# Tuning an antibody against a BamE domain, swap by swap

The antibody Fv in this story covers a stretch of β-strands, part polar and part greasy, and an adjoining acidic loop. That surface belongs to an outer membrane protein assembly factor BamE domain-containing protein from Planctomycetota.

Target: MSQIKNLLLLCCLLLFTGCGNPITKDNYSEIKTGMTIDEVESILGTGTEQASSDASFGGISIDMKSMVWQDEEKIISITFSHDKVQSKSQIGL

Starting design: VH: QVQLVQSGAEVKKPGASVKVSCKASGYTFTSYSIHWVRQAPGQGLEWMGRIRADDGDTKYAPRLQDRVTMTRDTSTSTVYMELSSLRSEDTAVYYCARLNGRGIFGLDVWGQGTTVTVSS VL: DVVMTQSPLSLPVTLGQPASISCKSSQSYPNFILSLFLNWFQQRPGQSPRRLIYKASTRASGVPDRFSGSGSGTDFTLKISRVEAEDVGVYYCMQYFKLPYTFGQGTRLEIK

Backbone model:
Amino acid sequence: MSQIKNLLLLCCLLLFTGCGNPITKDNYSEIKTGMTIDEVESILGTGTEQASSDASFGGISIDMKSMVWQDEEKIISITFSHDKVQSKSQIGL
Amino acid sequence: QVQLVQSGAEVKKPGASVKVSCKASGYTFTSYSIHWVRQAPGQGLEWMGRIRADDGDTKYAPRLQDRVTMTRDTSTSTVYMELSSLRSEDTAVYYCARLNGRGIFGLDVWGQGTTVTVSS
Amino acid sequence: DVVMTQSPLSLPVTLGQPASISCKSSQSYPNFILSLFLNWFQQRPGQSPRRLIYKASTRASGVPDRFSGSGSGTDFTLKISRVEAEDVGVYYCMQYFKLPYTFGQGTRLEIK
């Protein structure tokens, strides 16, 4: 039992290091509305912040952020509201 | 220093093929893709396609995909672009340029260009 | 295909005066993605293209600070604050967010 678990864990590590590319259709489908930026980055890796808006008028907070992940022509774009996924889109997956 | 050095000028007849090389130096070859861009005399720039140096995966412009083939040799850090069934409108300067597909830096280093002349 | 439209196509400028070049994309995409995949290039007479600007507004290493890029959405601008004789050449914008990657038609900058 323990040896099988260790072998499976090693295979997963080897597969992940062998792939080297978290920008995939399967990983894109795992992104759900309401996920935090940290949860998204645990799936896709570190993203690039494209735009953010953080303002407060009369006690109303506007906290919007847009982030992008890329592998060549494969692109994932995610908009966050208050650090939670609001929408997602992709090109080339 | 980072460098892309291309093979010399070519003169071809219509219907022939041409193969242009692009040798990379001064960086980790497998961390970038190589893109090919051509420029007809007095004209603008046309993207032809790209090859990933790590696994050799290719994407071609749809207009050219039936006639263009790109290959790479990691042992010599060299990319090749072959264009077949040449026509007079293929007369152009052919450039290679590198792209880090994960860095959002674009085409940061360009080769010197290879003039291909197709004349009847 | 995404069409990148530059204006003007010919730009005569007096030395020391500013220059401005427009680049507009025929397509937009959510989340302002185009600006991350927008390059500006300079091609001096007889030379290869040279990257000036990446991510729409970030100057490449070795590019003088008189060059600047701006814009978002579908509308982008390259500015030269004071044109010098060495700036003569053709300027191109390029998008690489959607295959096939495409360039603007080029803007030929000349000293008048």

Every structure and binding outcome here is computed, and none is measured. Antibody residues carry VH or VL and are numbered sequentially along each chain; residues without a prefix are the target's. Each round modifies the current lead, initially the starting design.

## Round 1: VH R50K/VL F37S

VH R50 forms a salt bridge with E73, while VL F37 rests against V68, Q70 and I75. Is VH R50K/VL F37S neutral for binding?

Result: Yes, it is predicted to be about neutral, and the lead stays. VH K50 bridges to E72 and E73, VL S37 hydrogen-bonds to Q70, and the pose shifts. New polar contacts may offset the lost packing.

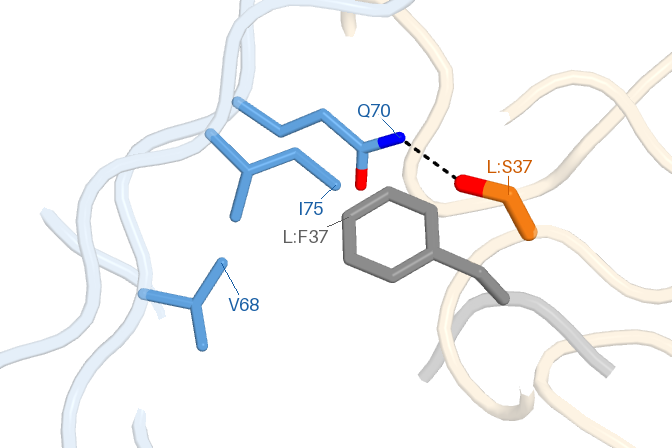
VL F37S beside V68, Q70 and I75, with the old side chain gray, the new one orange and target residues blue. Dashes in these pictures mark polar contacts in a single prediction; the discussion ignores those that don't recur across predictions.

## Round 2: VL Y29M/F32Y

VL Y29 leans on I91 and hydrogen-bonds to the Q90 backbone. VL F32 lies against Q50 and bonds to it through its own backbone. Is VL Y29M/F32Y likely to harm binding?

Result: Yes, it is predicted to be harmful. No reliable pose emerges, and this round alone cannot separate the swaps.

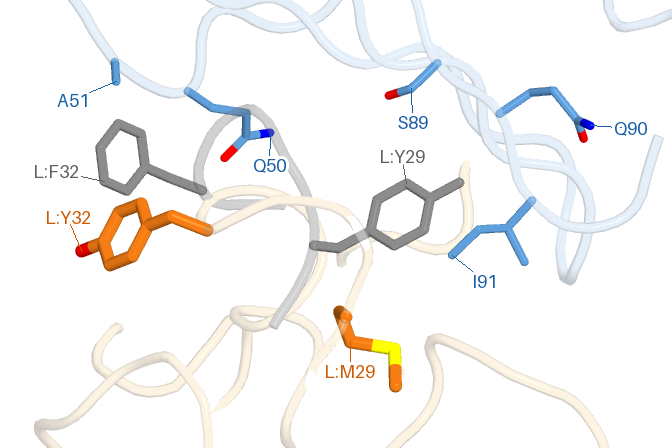
VL Y29M/F32Y with Q50, A51, S89, Q90 and I91.

## Round 3: VL Y29L

Now only the tyrosine beside Q90 and I91 changes. If we introduce VL Y29L, does binding go down?

Result: Yes, predicted binding drops sharply, and the antibody's placement becomes uncertain. Leucine is hydrophobic too, so the tyrosine's ring or reach probably matters.

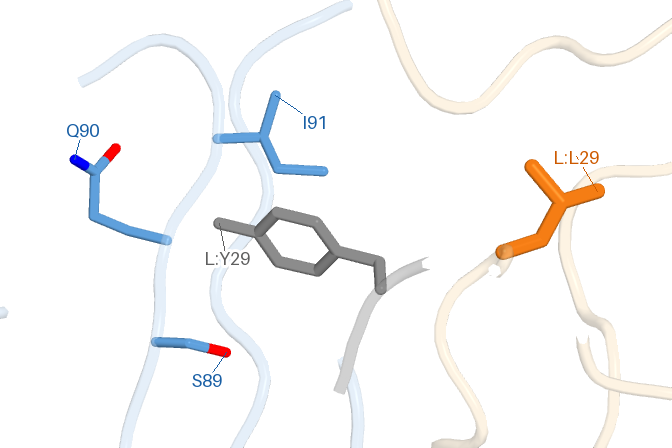
VL Y29L laid onto the lead's pose, near S89, Q90 and I91.

## Round 4: VH R102Q

VH R102 only grazes N21 and Q70. Is VH R102Q a neutral change?

Result: No, it is computed to be highly detrimental, with no dependable pose. Such light contacts don't explain the loss, though positive charge may help near the acidic loop.

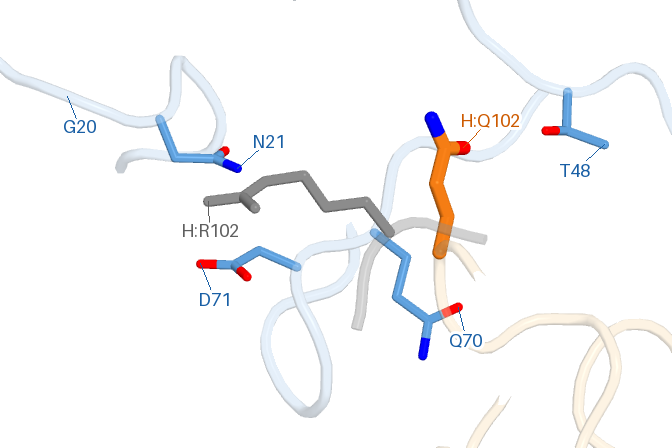
VH R102Q with G20, N21, T48, Q70 and D71.

## Round 5: VL Y96L

VL Y96 makes faint contact with Q70. Is VL Y96L likely to hurt?

Result: Yes, it is expected to hurt badly. The complex cannot be modelled with confidence. The ring may support neighbouring antibody loops, a role its target contact would not reveal.

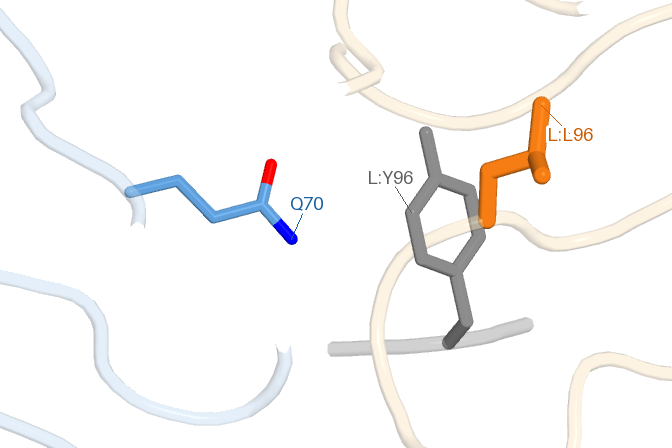
VL Y96L next to Q70.

## Round 6: VL L99K

VL L99 sits against E73. Does binding fall with VL L99K?

Result: Yes, modelled binding falls, and no convincing pose remains. Lysine could in principle pair with glutamate, but VH R50 and VH K59 already meet E73, so another positive charge may crowd them.

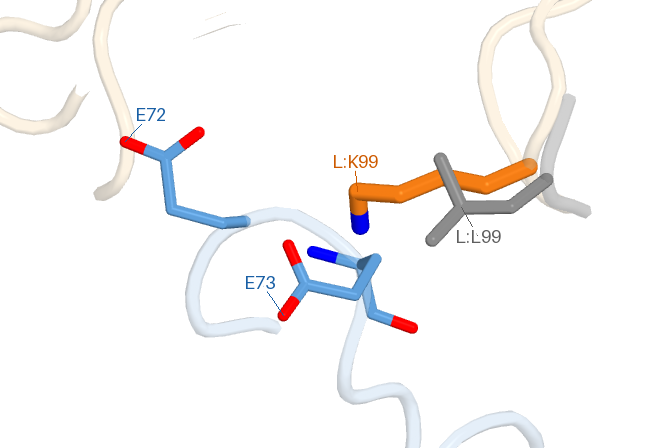
VL L99K laid onto the lead's pose, near E72 and E73.

## Round 7: VL S35I

VL S35 hydrogen-bonds to Q50. Is VL S35I neutral as far as binding goes?

Result: No, it is predicted to be strongly detrimental, leaving the pose unresolved. Isoleucine's side chain cannot make that bond and may be too bulky here.

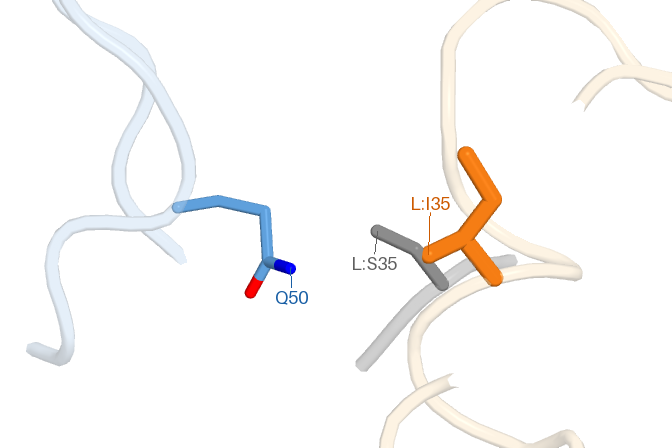
VL S35I next to Q50.

## Round 8: VL F32Y

VL F32 meets Q50 through packing and a backbone hydrogen bond. Is VL F32Y alone likely to be harmful?

Result: No, it is predicted to be roughly neutral, and the lead is unchanged. VL Y32 merely brushes Q50, and VL Y29 loses its bond to Q90. This tolerance points to VL Y29M as the likelier culprit in round 2.

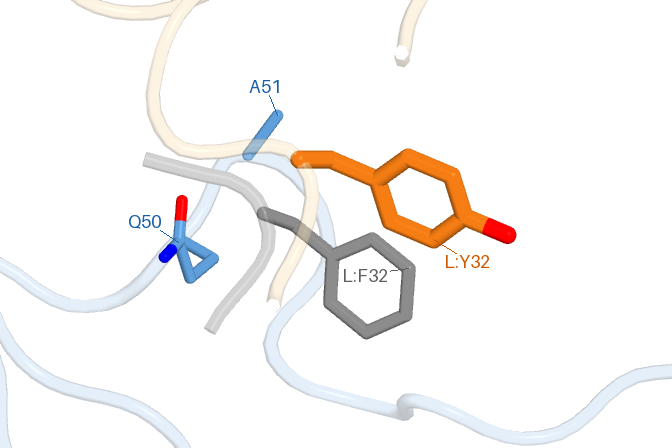
VL F32Y with Q50 and A51.

## Round 9: VH R102N/VL Y101N

VH R102 skims N21 and Q70, as VL Y101 does E72 and E73. Does VH R102N/VL Y101N lower binding?

Result: Yes, predicted binding plunges, with no trustworthy pose. Either swap could be responsible, although losing the arginine echoes round 4.

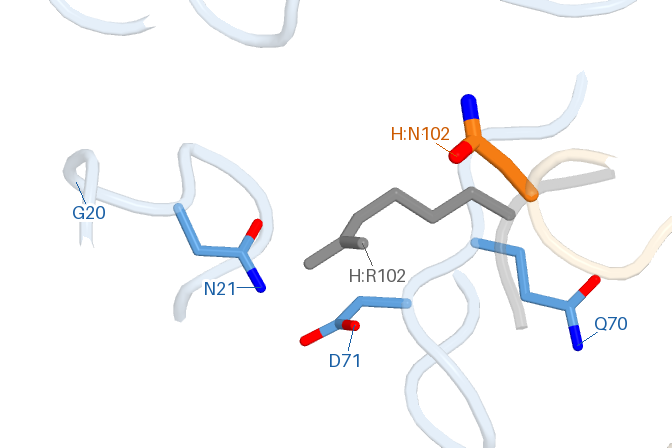
VH R102N with G20, N21, Q70 and D71.

## Round 10: VL F97I

VL F97 rests on I91. Is VL F97I a neutral swap?

Result: No, it is predicted to be beneficial, and this becomes the current lead. VL I97 reaches both I75 and I91, suggesting that a branched side chain fits this hydrophobic patch better. Elsewhere, VH R50 gains a salt bridge with E72 and VL I33 meets Q50, while VL Y29 loses its bond to Q90.

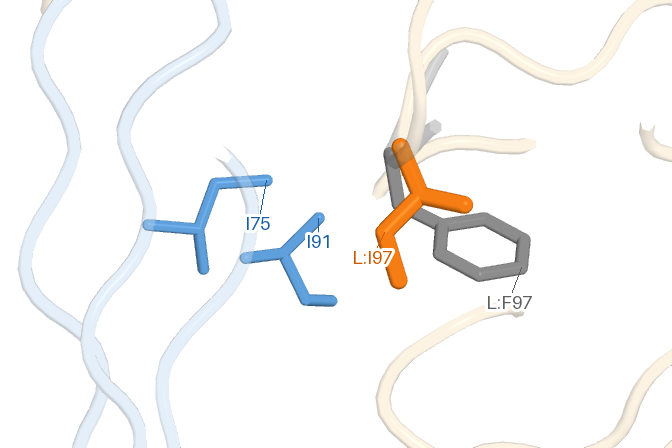
VL F97I with I75 and I91.

## Round 11: VH L99K

VH L99 lightly contacts E72. Is VH L99K likely to damage binding?

Result: Yes, the prediction is worse. VH K99 only grazes Q70 and E72, and the newly gained contacts of VH R50 and VL I33 disappear. The lysine may be partly buried without a salt bridge to compensate.

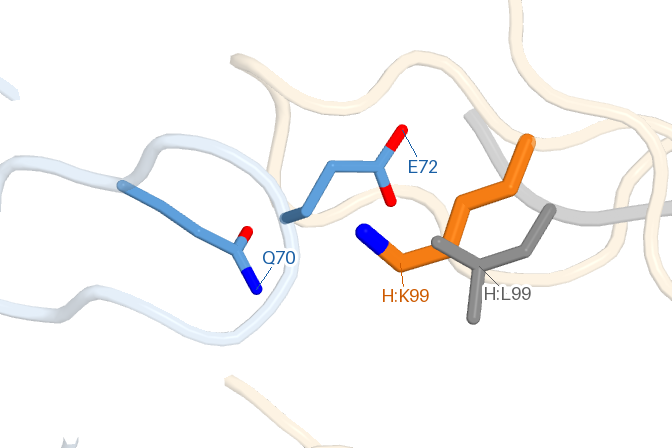
VH L99K with Q70 and E72.

## Round 12: VL Y101F

VL Y101 lies just within reach of E72 and E73. If VL Y101F removes its hydroxyl, does binding go down?

Result: Yes, computed binding drops steeply. VL F101 has no consistent target contact. VH R52 loses its packing against E72, and VH K59 against E73, although VL I33 gains V68. The hydroxyl may help seat the acidic loop.

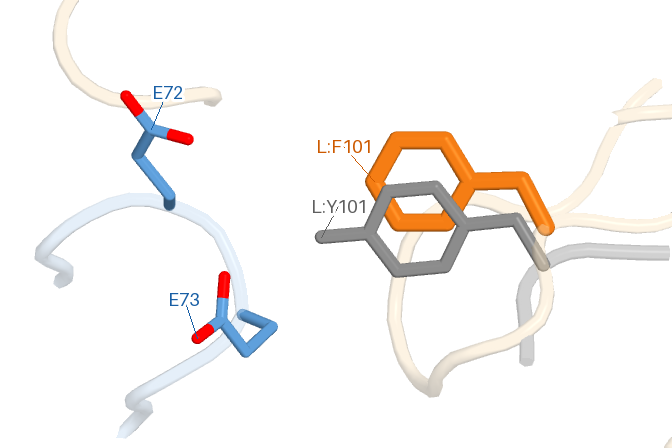
VL Y101F with E72 and E73.

## Round 13: VH K59D

VH K59 lies along E73. Is the charge reversal VH K59D neutral?

Result: No, it is predicted to be severely detrimental. VH D59 puts a negative charge close to E73, making repulsion the likely cause.

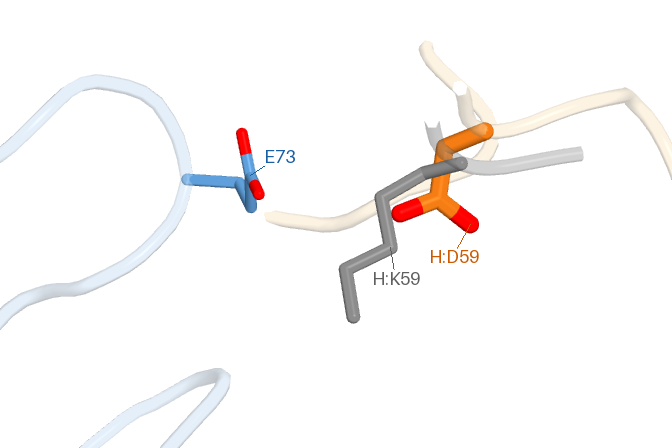
VH K59D next to E73.

## Round 14: VH G103K

VH G103 has only glancing contact with Q70. Is VH G103K likely to be harmful?

Result: No, it is expected to help, and it joins the current lead. VH K103 still only brushes Q70, while E72 loses its salt bridge with VH R50 and its packing with VH R52. The contacts don't explain the gain; longer-range attraction to the acidic loop might.

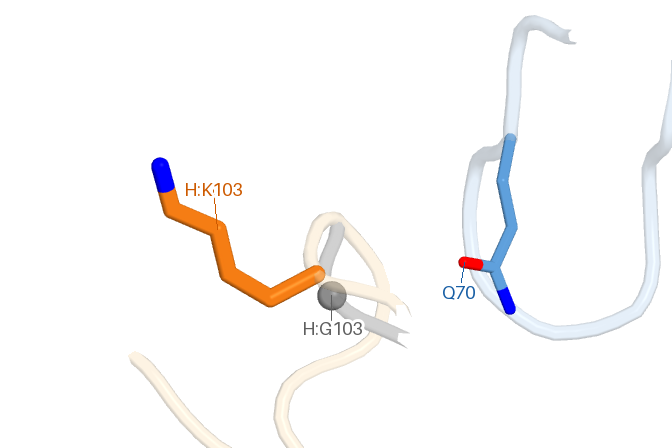
VH G103K next to Q70.

## Round 15: VH I104N/VL F32N

VH I104 presses against T48, and the VL F32 backbone hydrogen-bonds to Q50. Does binding drop with VH I104N/VL F32N?

Result: No, predicted binding goes up, and both swaps are kept. VH N104 and the VH K103 backbone now hydrogen-bond to Q70, while VL N32 retains the backbone bond to Q50. Engaging the Q70 amide plausibly helps, but neither swap is tested alone.

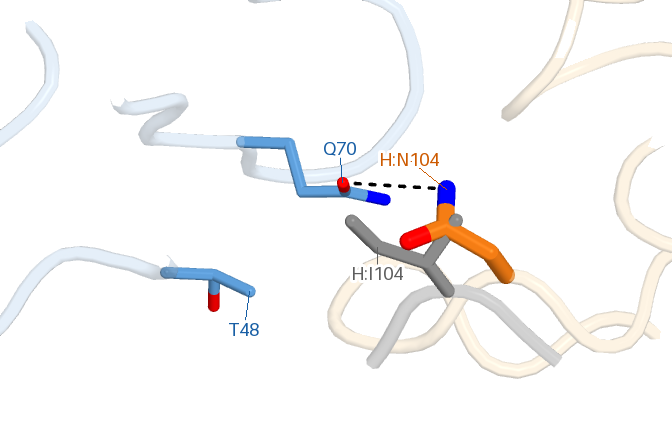
VH I104N with T48 and Q70.

## The design with VH G103K/I104N and VL F32N/F97I

The best design overall carries these four swaps and is predicted to bind far better than the start, with a confidently modelled interface.

Final design: VH: QVQLVQSGAEVKKPGASVKVSCKASGYTFTSYSIHWVRQAPGQGLEWMGRIRADDGDTKYAPRLQDRVTMTRDTSTSTVYMELSSLRSEDTAVYYCARLNGRKNFGLDVWGQGTTVTVSS VL: DVVMTQSPLSLPVTLGQPASISCKSSQSYPNNILSLFLNWFQQRPGQSPRRLIYKASTRASGVPDRFSGSGSGTDFTLKISRVEAEDVGVYYCMQYIKLPYTFGQGTRLEIK

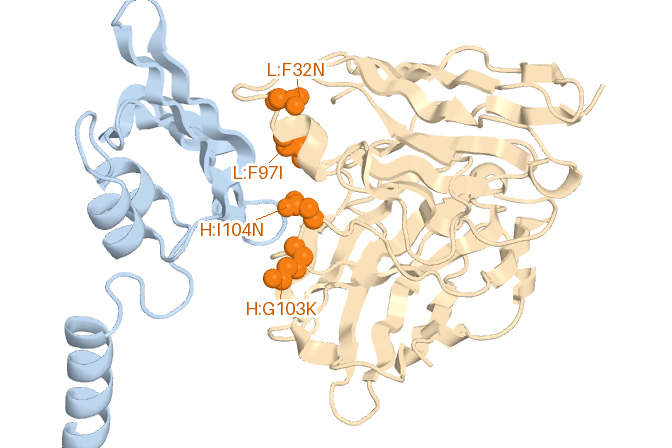
The whole final complex, with the target pale blue, the binder pale orange and side chains that differ from the start as orange spheres.

## What this target wants

Around acidic D71, E72 and E73, the predictions favor positive charges and hydrogen-bond donors. VH R52 pairs with D71, VH R50 and VH K59 meet E73, and VH S33, VH H35 and the VH G101 backbone bond to E72. Nearby, they favor basic residues at VH 102 and 103 and the hydroxyl of VL Y101.

On the strands, they favor polar partners for polar residues: VL N31 for Q50, S77 and T79, and VH N104, tested only alongside VL N32, for Q70. Hydrophobic V68, I75 and I91 are covered by VL Y29, VL L36, VL F37 and VL I97, with isoleucine preferred to phenylalanine at VL 97. VL 32 appears tolerant of different side chains.

The predictions argue against an acid at VH 59, a bulky hydrophobe at VL 35, and leucine in place of VL Y29 or VL Y96. They also disfavor lysine for the leucine at position 99 of either chain: even beside an acidic loop, where a positive charge sits matters.